The target was phospholipase A2 OS2, a lipid-cleaving enzyme from the venom of the coastal taipan, Oxyuranus scutellatus scutellatus. The site comprised a largely hydrophobic helical surface near its N terminus, with neighbouring loops and a strand.

Target sequence: NLAQFGFMIRCANGGSRSPLDYTDYGCYCGKGGRGTPVDDLDRCCQVHDECYGEAEKRLGCSPFVTLYSWKCYGKAPSCNTKTDCQRFVCNCDAKAAECFARSPYQKKNWNINTKARCK

Starting minibinder, 76 residues: MINLGKMTEEEFKEFLEEVSKQIDKYAKGKGYSEKSRELFKLIILSFLYYVRINGYNDFSIVSKEDIEELIKFVLR

In silico complex, binder last:
């Protein structure tokens, strides 16, 4: 579920950065998504977008509304869910949250002109 | 601070109604359609139900600021 993804982002970065900072970043974070990712963080979002697409196409899942079970162990989001859809979507979100936490955040890539730069 | 698991049924119903109003207000300001608003409510309210029922070791207690951030994140 998209709300759960927000809390996973907080888990992975220990609360050091608001999930809102990832809602309009680069070409793929927030409103995905075409063009060449502008940096490592944007590539995390590109991969996350592709992961959701695969969940939809291969499993028939609805990632935004699929509720899964997970826990935050220190700064490690851990999926402990049972169905194929829940597990797949949970893994998409966990991988993205950890990718976000390890990727440099570049303020210059917040709120870029995607019409001009994401072709 | 709000412990969703310790609310009475009536308190939780009132809480969800308040959150639903906040979603509508924010979504109207962003120009979202009624269908989009219902999707956002589904996402956020079903999550709050889940947290109340399952107890969330790291997220069972939420602040008003957490709810505002959640709404902005989902609706962006």
């Amino acid at each position: 579920n998209l709300a759960q993804f927000g809390f996973m982002i907080r888990c992975a970065n220990g609360g050091s950065r608001s999930p809102l900072d990832y809602t309009d970043y680069g070409c793929y974070c927030g409103k995905g998504g075409r063009g060449t990712p502008v940096d490592d963080l944007d590539r995390c979002c590109q991969v996350h977008d592709e992961c959701y697409g695969e969940a939809e196409k291969r499993l028939g899942c609805s990632p935004f509304v699929t509720l899964y079970s997970w826990k935050c162990y220190g700064k490690a989001p851990s999926c402990n869910t049972k169905t194929d859809c829940q597990r797949f979507v949970c893994n998409c979100d966990a991988k993205a949250a950890e990718c976000f936490a390890r990727s440099p955040y570049q303020k210059k890539n917040w709120n870029i002109n995607t019409k001009a730069r994401c072709k | 601070m709000i412990n969703l698991g310790k609310m009475t049924e009536e308190e939780f119903k009132e809480f969800l109604e308040e959150v639903s109003k906040q979603i509508d207000k924010y979504a109207k300001g962003k120009g979202y359609s009624e269908k989009s608003r219902e999707l956002f409510k589904l996402i956020i309210l079903s999550f709050l139900y889940y947290v109340r029922i399952n107890g969330y070791n790291d997220f069972s207690i939420v602040s008003k600021e957490d709810i505002e951030e959640l709404i902005k994140f989902v609706l962006r």

All structures and binding changes described here were computational predictions, not experimental observations. Initially, the binder's second helix lay against the target's N terminus and its loop from Phe64 to Tyr68, while the third helix covered target residues including Leu2, Ala3, Pro19 and Leu20. Each candidate was made from the best design so far, the current lead, and its swaps were retained only where stated.

Swapping lysine 30 to leucine loosened the predicted hold on the target relative to the starting design. Neither side chain made a stable target contact from this position in the first helix. Elsewhere, binder Arg76 gained a salt bridge to target Asp24 and lost contact with Gly30, but the contacts did not clearly explain the decline.

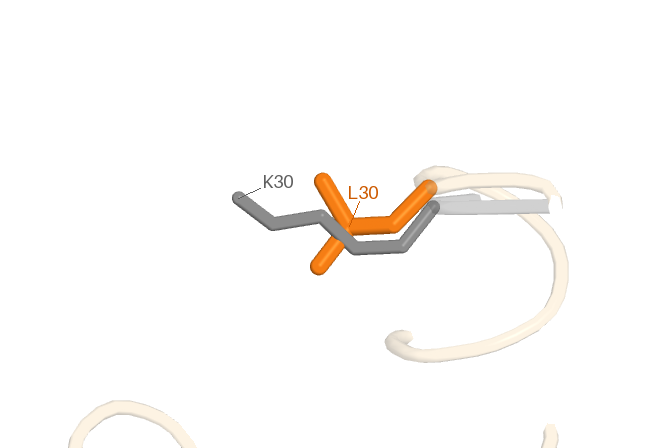
Lysine 30 (gray) to leucine (orange), with no target residue (blue in other close-ups) near enough to draw. Only one of the repeated predictions is pictured each time, with dashes for its possible hydrogen bonds; some don't hold up in repeat predictions, and the text doesn't count them.

Changing leucine 42 to lysine and tyrosine 56 to aspartate was about neutral for predicted affinity. In the second helix, Lys42 rested on target Val65 as leucine had, plausibly through the hydrocarbon part of its side chain. Loop position 56 lost only glancing contacts with target Gln4 and Trp70.

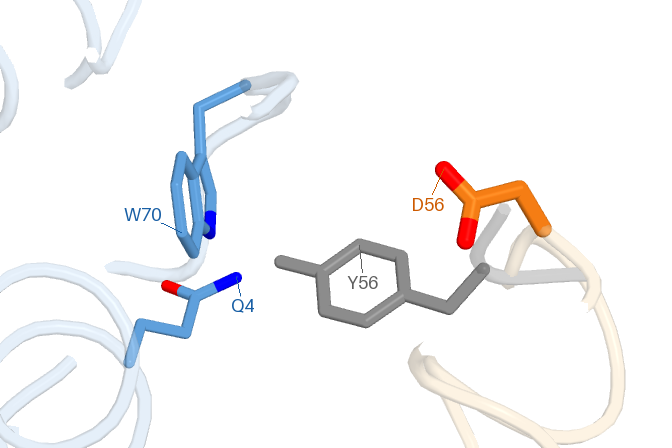
Tyrosine 56 to aspartate, with target Gln4 and Trp70.

Swapping aspartate 58 to isoleucine and phenylalanine 73 to valine made the predicted interaction far weaker, and the candidate could not be placed reliably. Loop residue Asp58 had only grazed target Lys71 and Cys72, whereas Phe73, in the third helix, had nestled among target Leu2, Phe5, Gly6, Ile9, Pro19 and Thr23. Valine was probably too small for this hydrophobic pocket, although neither swap was tested alone.

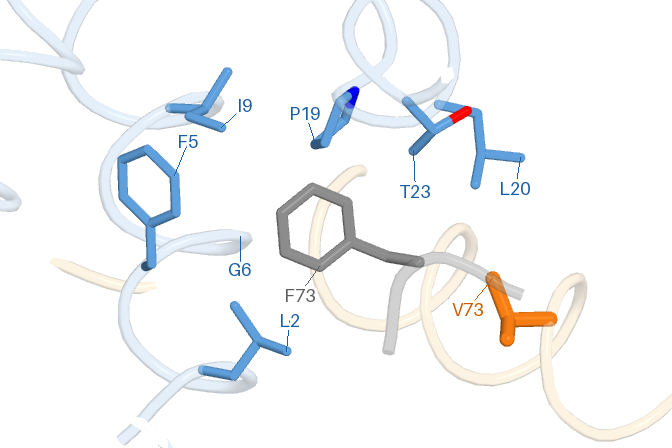
Phenylalanine 73 to valine, overlaid on the earlier pose, with target Leu2, Phe5, Ile9 and Pro19.

With glutamate 69 changed to methionine, the candidate was expected to surpass the current lead in binding. Glu69, in the third helix, had hydrogen-bonded to target Ser18 and touched Leu20. Methionine gave up that bond and lay against both Pro19 and Leu20, suggesting that a flexible nonpolar chain suited this patch better than a carboxylate. The swap was carried forward.

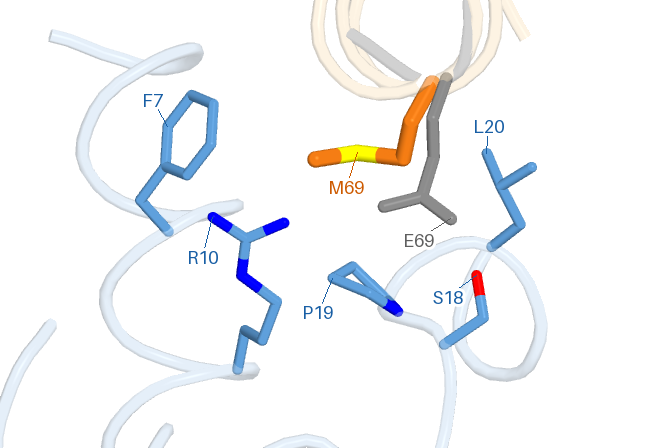
Glutamate 69 to methionine, with target Phe7, Arg10, Ser18, Pro19 and Leu20.

Swapping tyrosine 50 to glutamine and phenylalanine 73 to leucine gave a looser modelled hold than the new lead's. Gln50, in the second helix, preserved contact with target Leu67 and a hydrogen bond to the Tyr68 backbone, and added one to Gln4. Binder Ile43 also gained packing against target Asn1 and Val65. Leu73, however, only skimmed the pocket that phenylalanine had filled, making it the likelier cause.

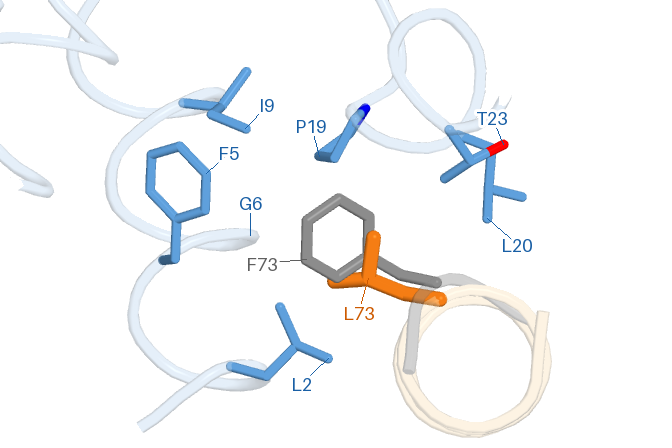
Phenylalanine 73 to leucine, with target Leu2, Gly6, Pro19 and Thr23.

The lysine 72 to methionine swap had little effect on computed affinity. Both side chains leaned on target Leu20 from the third helix, so lysine's hydrocarbon stem apparently already supplied what methionine could offer.

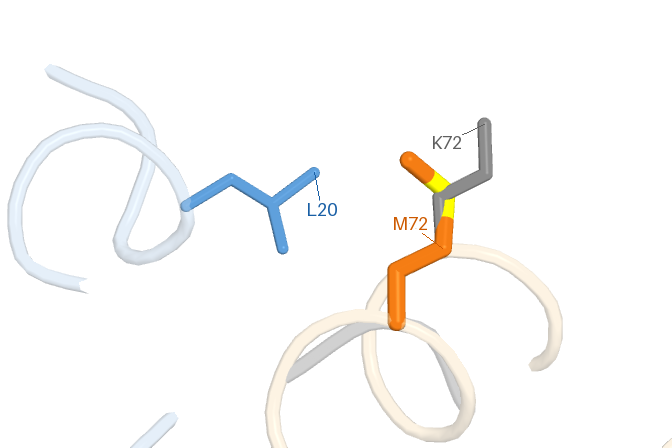
Lysine 72 to methionine, with target Leu20.

Changing leucine 39 to methionine and leucine 70 to phenylalanine weakened the predicted interaction. Position 39, in the second helix, merely traded a marginal contact with target Val65 for one with Phe64. In the third helix, Leu70 had bridged target Ala3 and Phe7, but phenylalanine kept only Phe7. The bulkier ring may have fitted poorly, though its effect was not isolated.

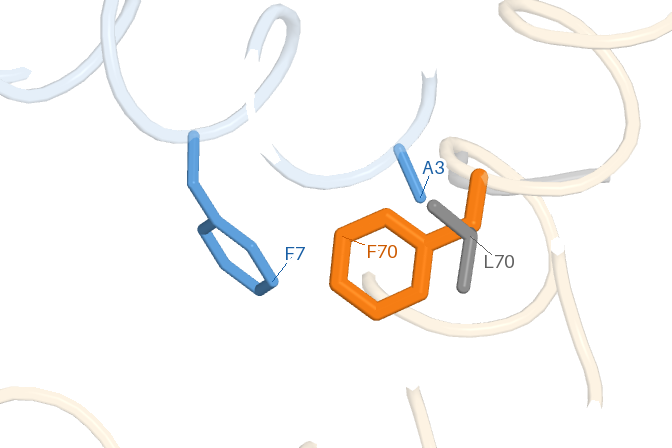
Leucine 70 to phenylalanine, with target Ala3 and Phe7.

Given tyrosine 56 to aspartate and isoleucine 67 to valine, the candidate was expected to bind about as well as the current lead. Tyr56 lay against target Phe7 in this lead, and aspartate lost that apparently dispensable contact. Position 67, in the third helix, had no persistent target contact with either side chain.

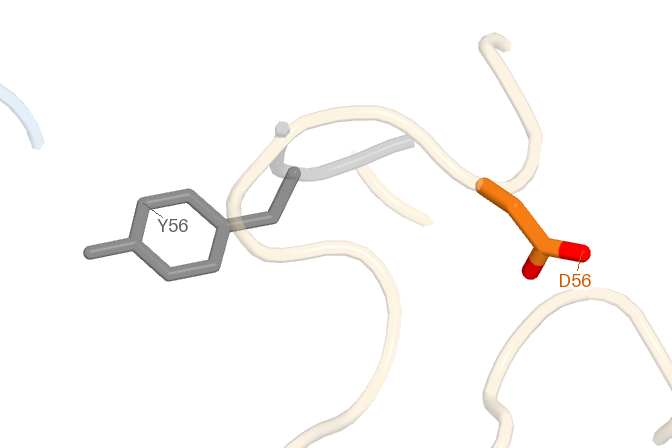
Tyrosine 56 to aspartate, with the earlier binder overlaid on the new pose and no target residue near enough to draw.

Swapping phenylalanine 47 to leucine and aspartate 66 to asparagine left the predicted hold far looser, with no dependable binding arrangement. Phe47, in the second helix, had covered target Ala3, Gln4 and Phe7. Asp66, in the third, had touched target Phe7 and formed a salt bridge with Arg10. Neutral asparagine could not preserve that charge pairing, but either swap might have contributed.

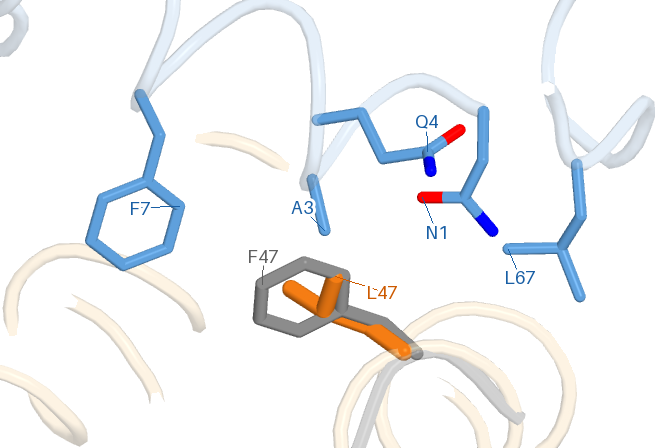
Phenylalanine 47 to leucine, overlaid on the earlier pose, with target Ala3, Gln4 and Phe7.

Changing phenylalanine 47 to alanine and arginine 76 to glutamine was roughly neutral for modelled affinity. Ala47 only brushed the target, and the terminal Gln76 kept target Thr23 but lost arginine's packing and backbone hydrogen bond at Gly30. Binder Tyr50 also lost its bond to target Tyr68. New contacts may have compensated, as binder Ile43 settled against target Asn1 and Val65, and binder Ser46 against target Leu67.

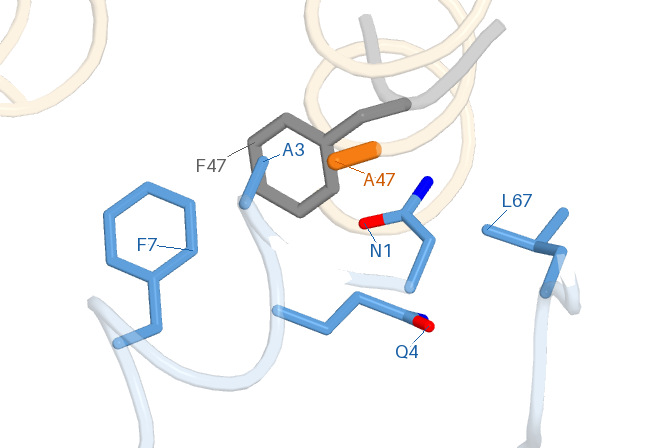
Phenylalanine 47 to alanine, with target Asn1, Ala3, Gln4, Phe7 and Leu67.

Swapping serine 46 to aspartate made the predicted interaction neither stronger nor weaker. From the second helix, serine had lightly touched target Asn1 and Leu67, and aspartate grazed only Leu67, consistent with a peripheral position. Binder Ile43 gained contact with target Val65.

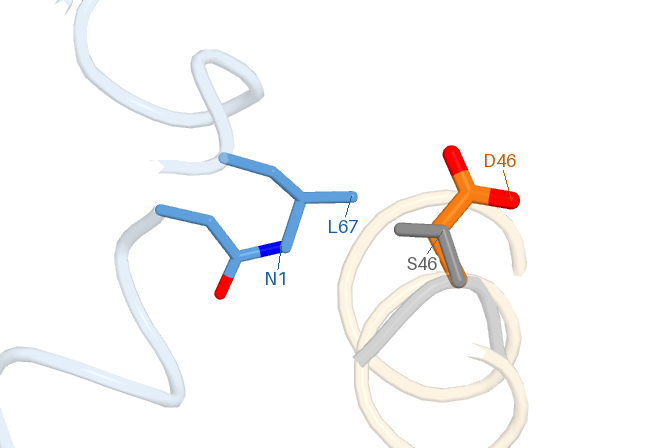
Serine 46 to aspartate, with target Asn1 and Leu67.

With phenylalanine 47 changed to alanine alone, the candidate was expected to roughly equal the current lead. Close packing against target Ala3, Gln4 and Phe7 was again lost, as was binder Tyr50's hydrogen bond. Binder Ile43 gained the same contacts as before with target Asn1 and Val65, and binder Ser46 hydrogen-bonded to that Asn1. The ring thus seemed dispensable, pointing to Asn66 in the earlier large decline, although a penalty specific to Leu47 remained possible.

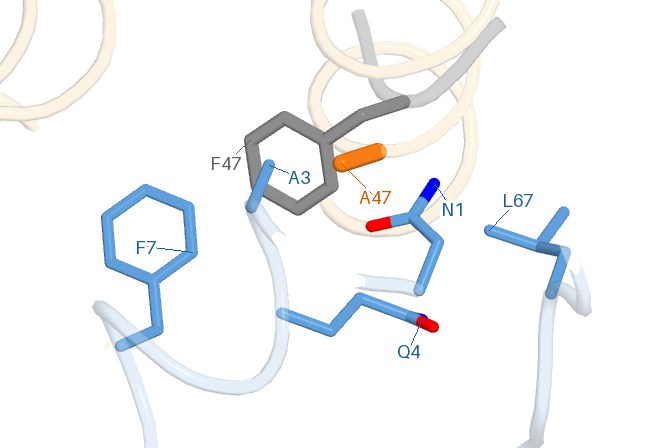
Phenylalanine 47 to alanine, beside target Asn1, Ala3, Gln4 and Phe7.

Swapping tyrosine 50 to leucine left the computed hold neither firmer nor looser. Leucine lost the hydrogen bond to the target Tyr68 backbone and only skimmed Gln4, Leu67 and Tyr68, while binder Ile43 gained contact with target Val65. The tyrosine's interactions appeared modest or replaceable.

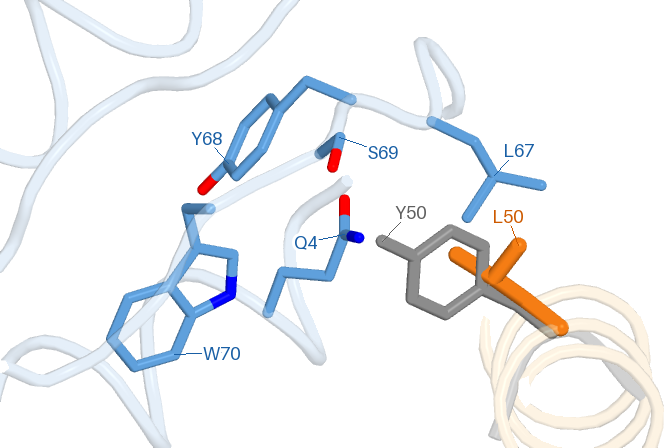
Tyrosine 50 to leucine, with target Gln4, Leu67 and Tyr68.

The tyrosine 56 to leucine swap was essentially neutral for predicted affinity. Packing against target Phe7 gave way to a faint contact with Trp70, again suggesting that this loop position contributed little.

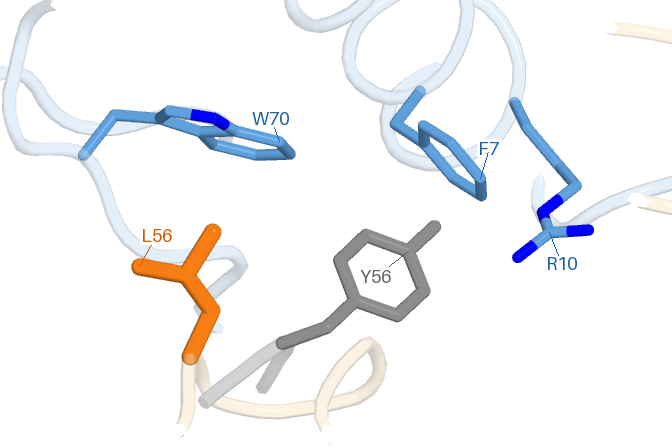
Tyrosine 56 to leucine, with target Phe7, Arg10 and Trp70.

Changing phenylalanine 59 to glutamate and leucine 75 to valine strengthened the predicted interaction. Loop residue Phe59 had touched target Phe7 in the starting design, but in the current lead neither it nor Leu75, in the third helix, consistently contacted the target. Nor did their replacements, so contacts at these positions did not explain the gain, and neither swap could be credited alone. Both were carried forward.

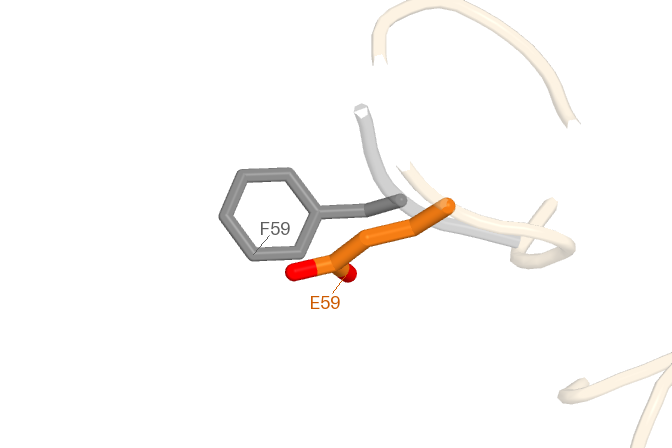
Phenylalanine 59 to glutamate, with no target residue near enough to draw.

Given isoleucine 61 to valine, the candidate was expected to bind about as well as this new lead. Neither loop residue engaged the target steadily, so the smaller side chain probably cost the interface nothing.

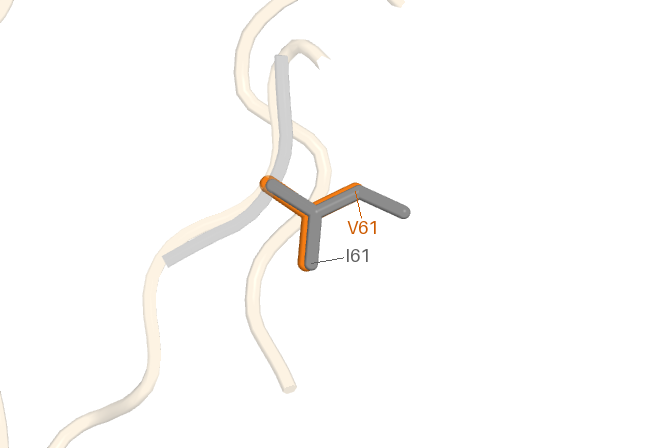
Isoleucine 61 to valine, with no target residue within drawing range.

Swapping tyrosine 50 to leucine and methionine 69 to aspartate made the modelled hold far looser, and no trustworthy placement emerged. Tyr50 had engaged target Leu67 and Tyr68, while Met69 had covered target Phe7, Pro19 and Leu20. Because the previous lead had tolerated Leu50, Asp69 was the likelier cause. The original glutamate had been accommodated, so charge alone seemed insufficient; aspartate may have been too short to pack while keeping its charge clear of the nonpolar patch.

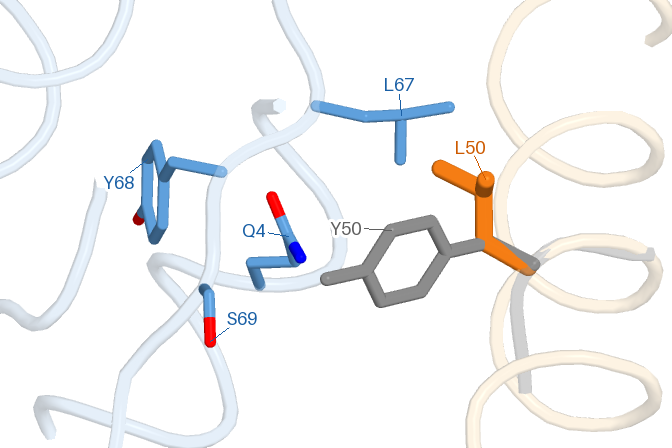
Tyrosine 50 to leucine, overlaid on the earlier pose, with target Gln4, Leu67, Tyr68 and Ser69.

Changing phenylalanine 47 to alanine and arginine 76 to glutamine in the current lead was again about neutral for predicted affinity. Ala47 made only slight contacts, and Gln76 kept target Thr23 but lost Gly30. Binder Leu42 lost its packing against target Val65, and binder Tyr50 its interactions with target Leu67 and Tyr68. Binder Ile43 perhaps compensated by settling against target Asn1, Ala3 and Val65.

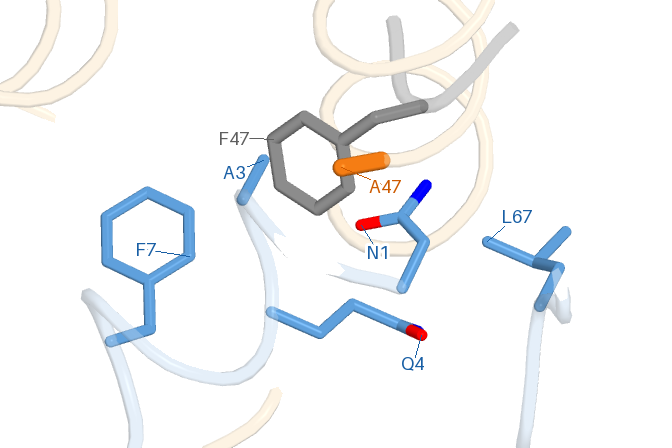
Phenylalanine 47 to alanine, near target Ala3, Gln4, Phe7 and Leu67.

The best design overall carried glutamate 69 to methionine, phenylalanine 59 to glutamate and leucine 75 to valine. It was predicted to bind better than the starting design. Its confidently modelled interface also included a hydrogen bond from binder Asn57 to the target Cys72 backbone and a salt bridge from binder Asp58 to target Lys71.

Final sequence: MINLGKMTEEEFKEFLEEVSKQIDKYAKGKGYSEKSRELFKLIILSFLYYVRINGYNDESIVSKEDIEMLIKFVVR

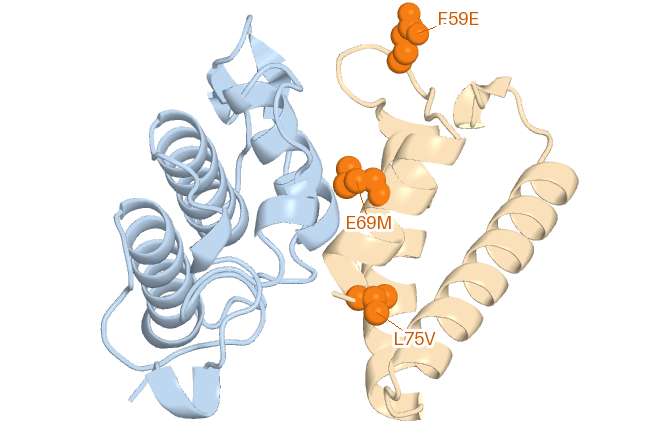
The final complex, with the target pale blue, the binder pale orange and side chains that differ from the start as orange spheres.

Overall, the predictions favored a binder anchored by its third helix. The most direct evidence supported a flexible nonpolar residue at 69, against target Pro19 and Leu20. Paired swaps suggested keeping a large aromatic at 73 in the hydrophobic pocket, leucine at 70 across target Ala3 and Phe7, and a negative charge at 66 opposite target Arg10. Glu59 and Val75 were favored together, for unexplained reasons, while binder positions 42, 46, 47, 50, 56, 72 and 76 each tolerated some change. The swaps to avoid, each inferred from a pair, were smaller aliphatic residues at 73, phenylalanine at 70, aspartate at 69 and loss of charge at 66. Leucine at 30 was disfavored on its own, despite making no lasting contact with the target.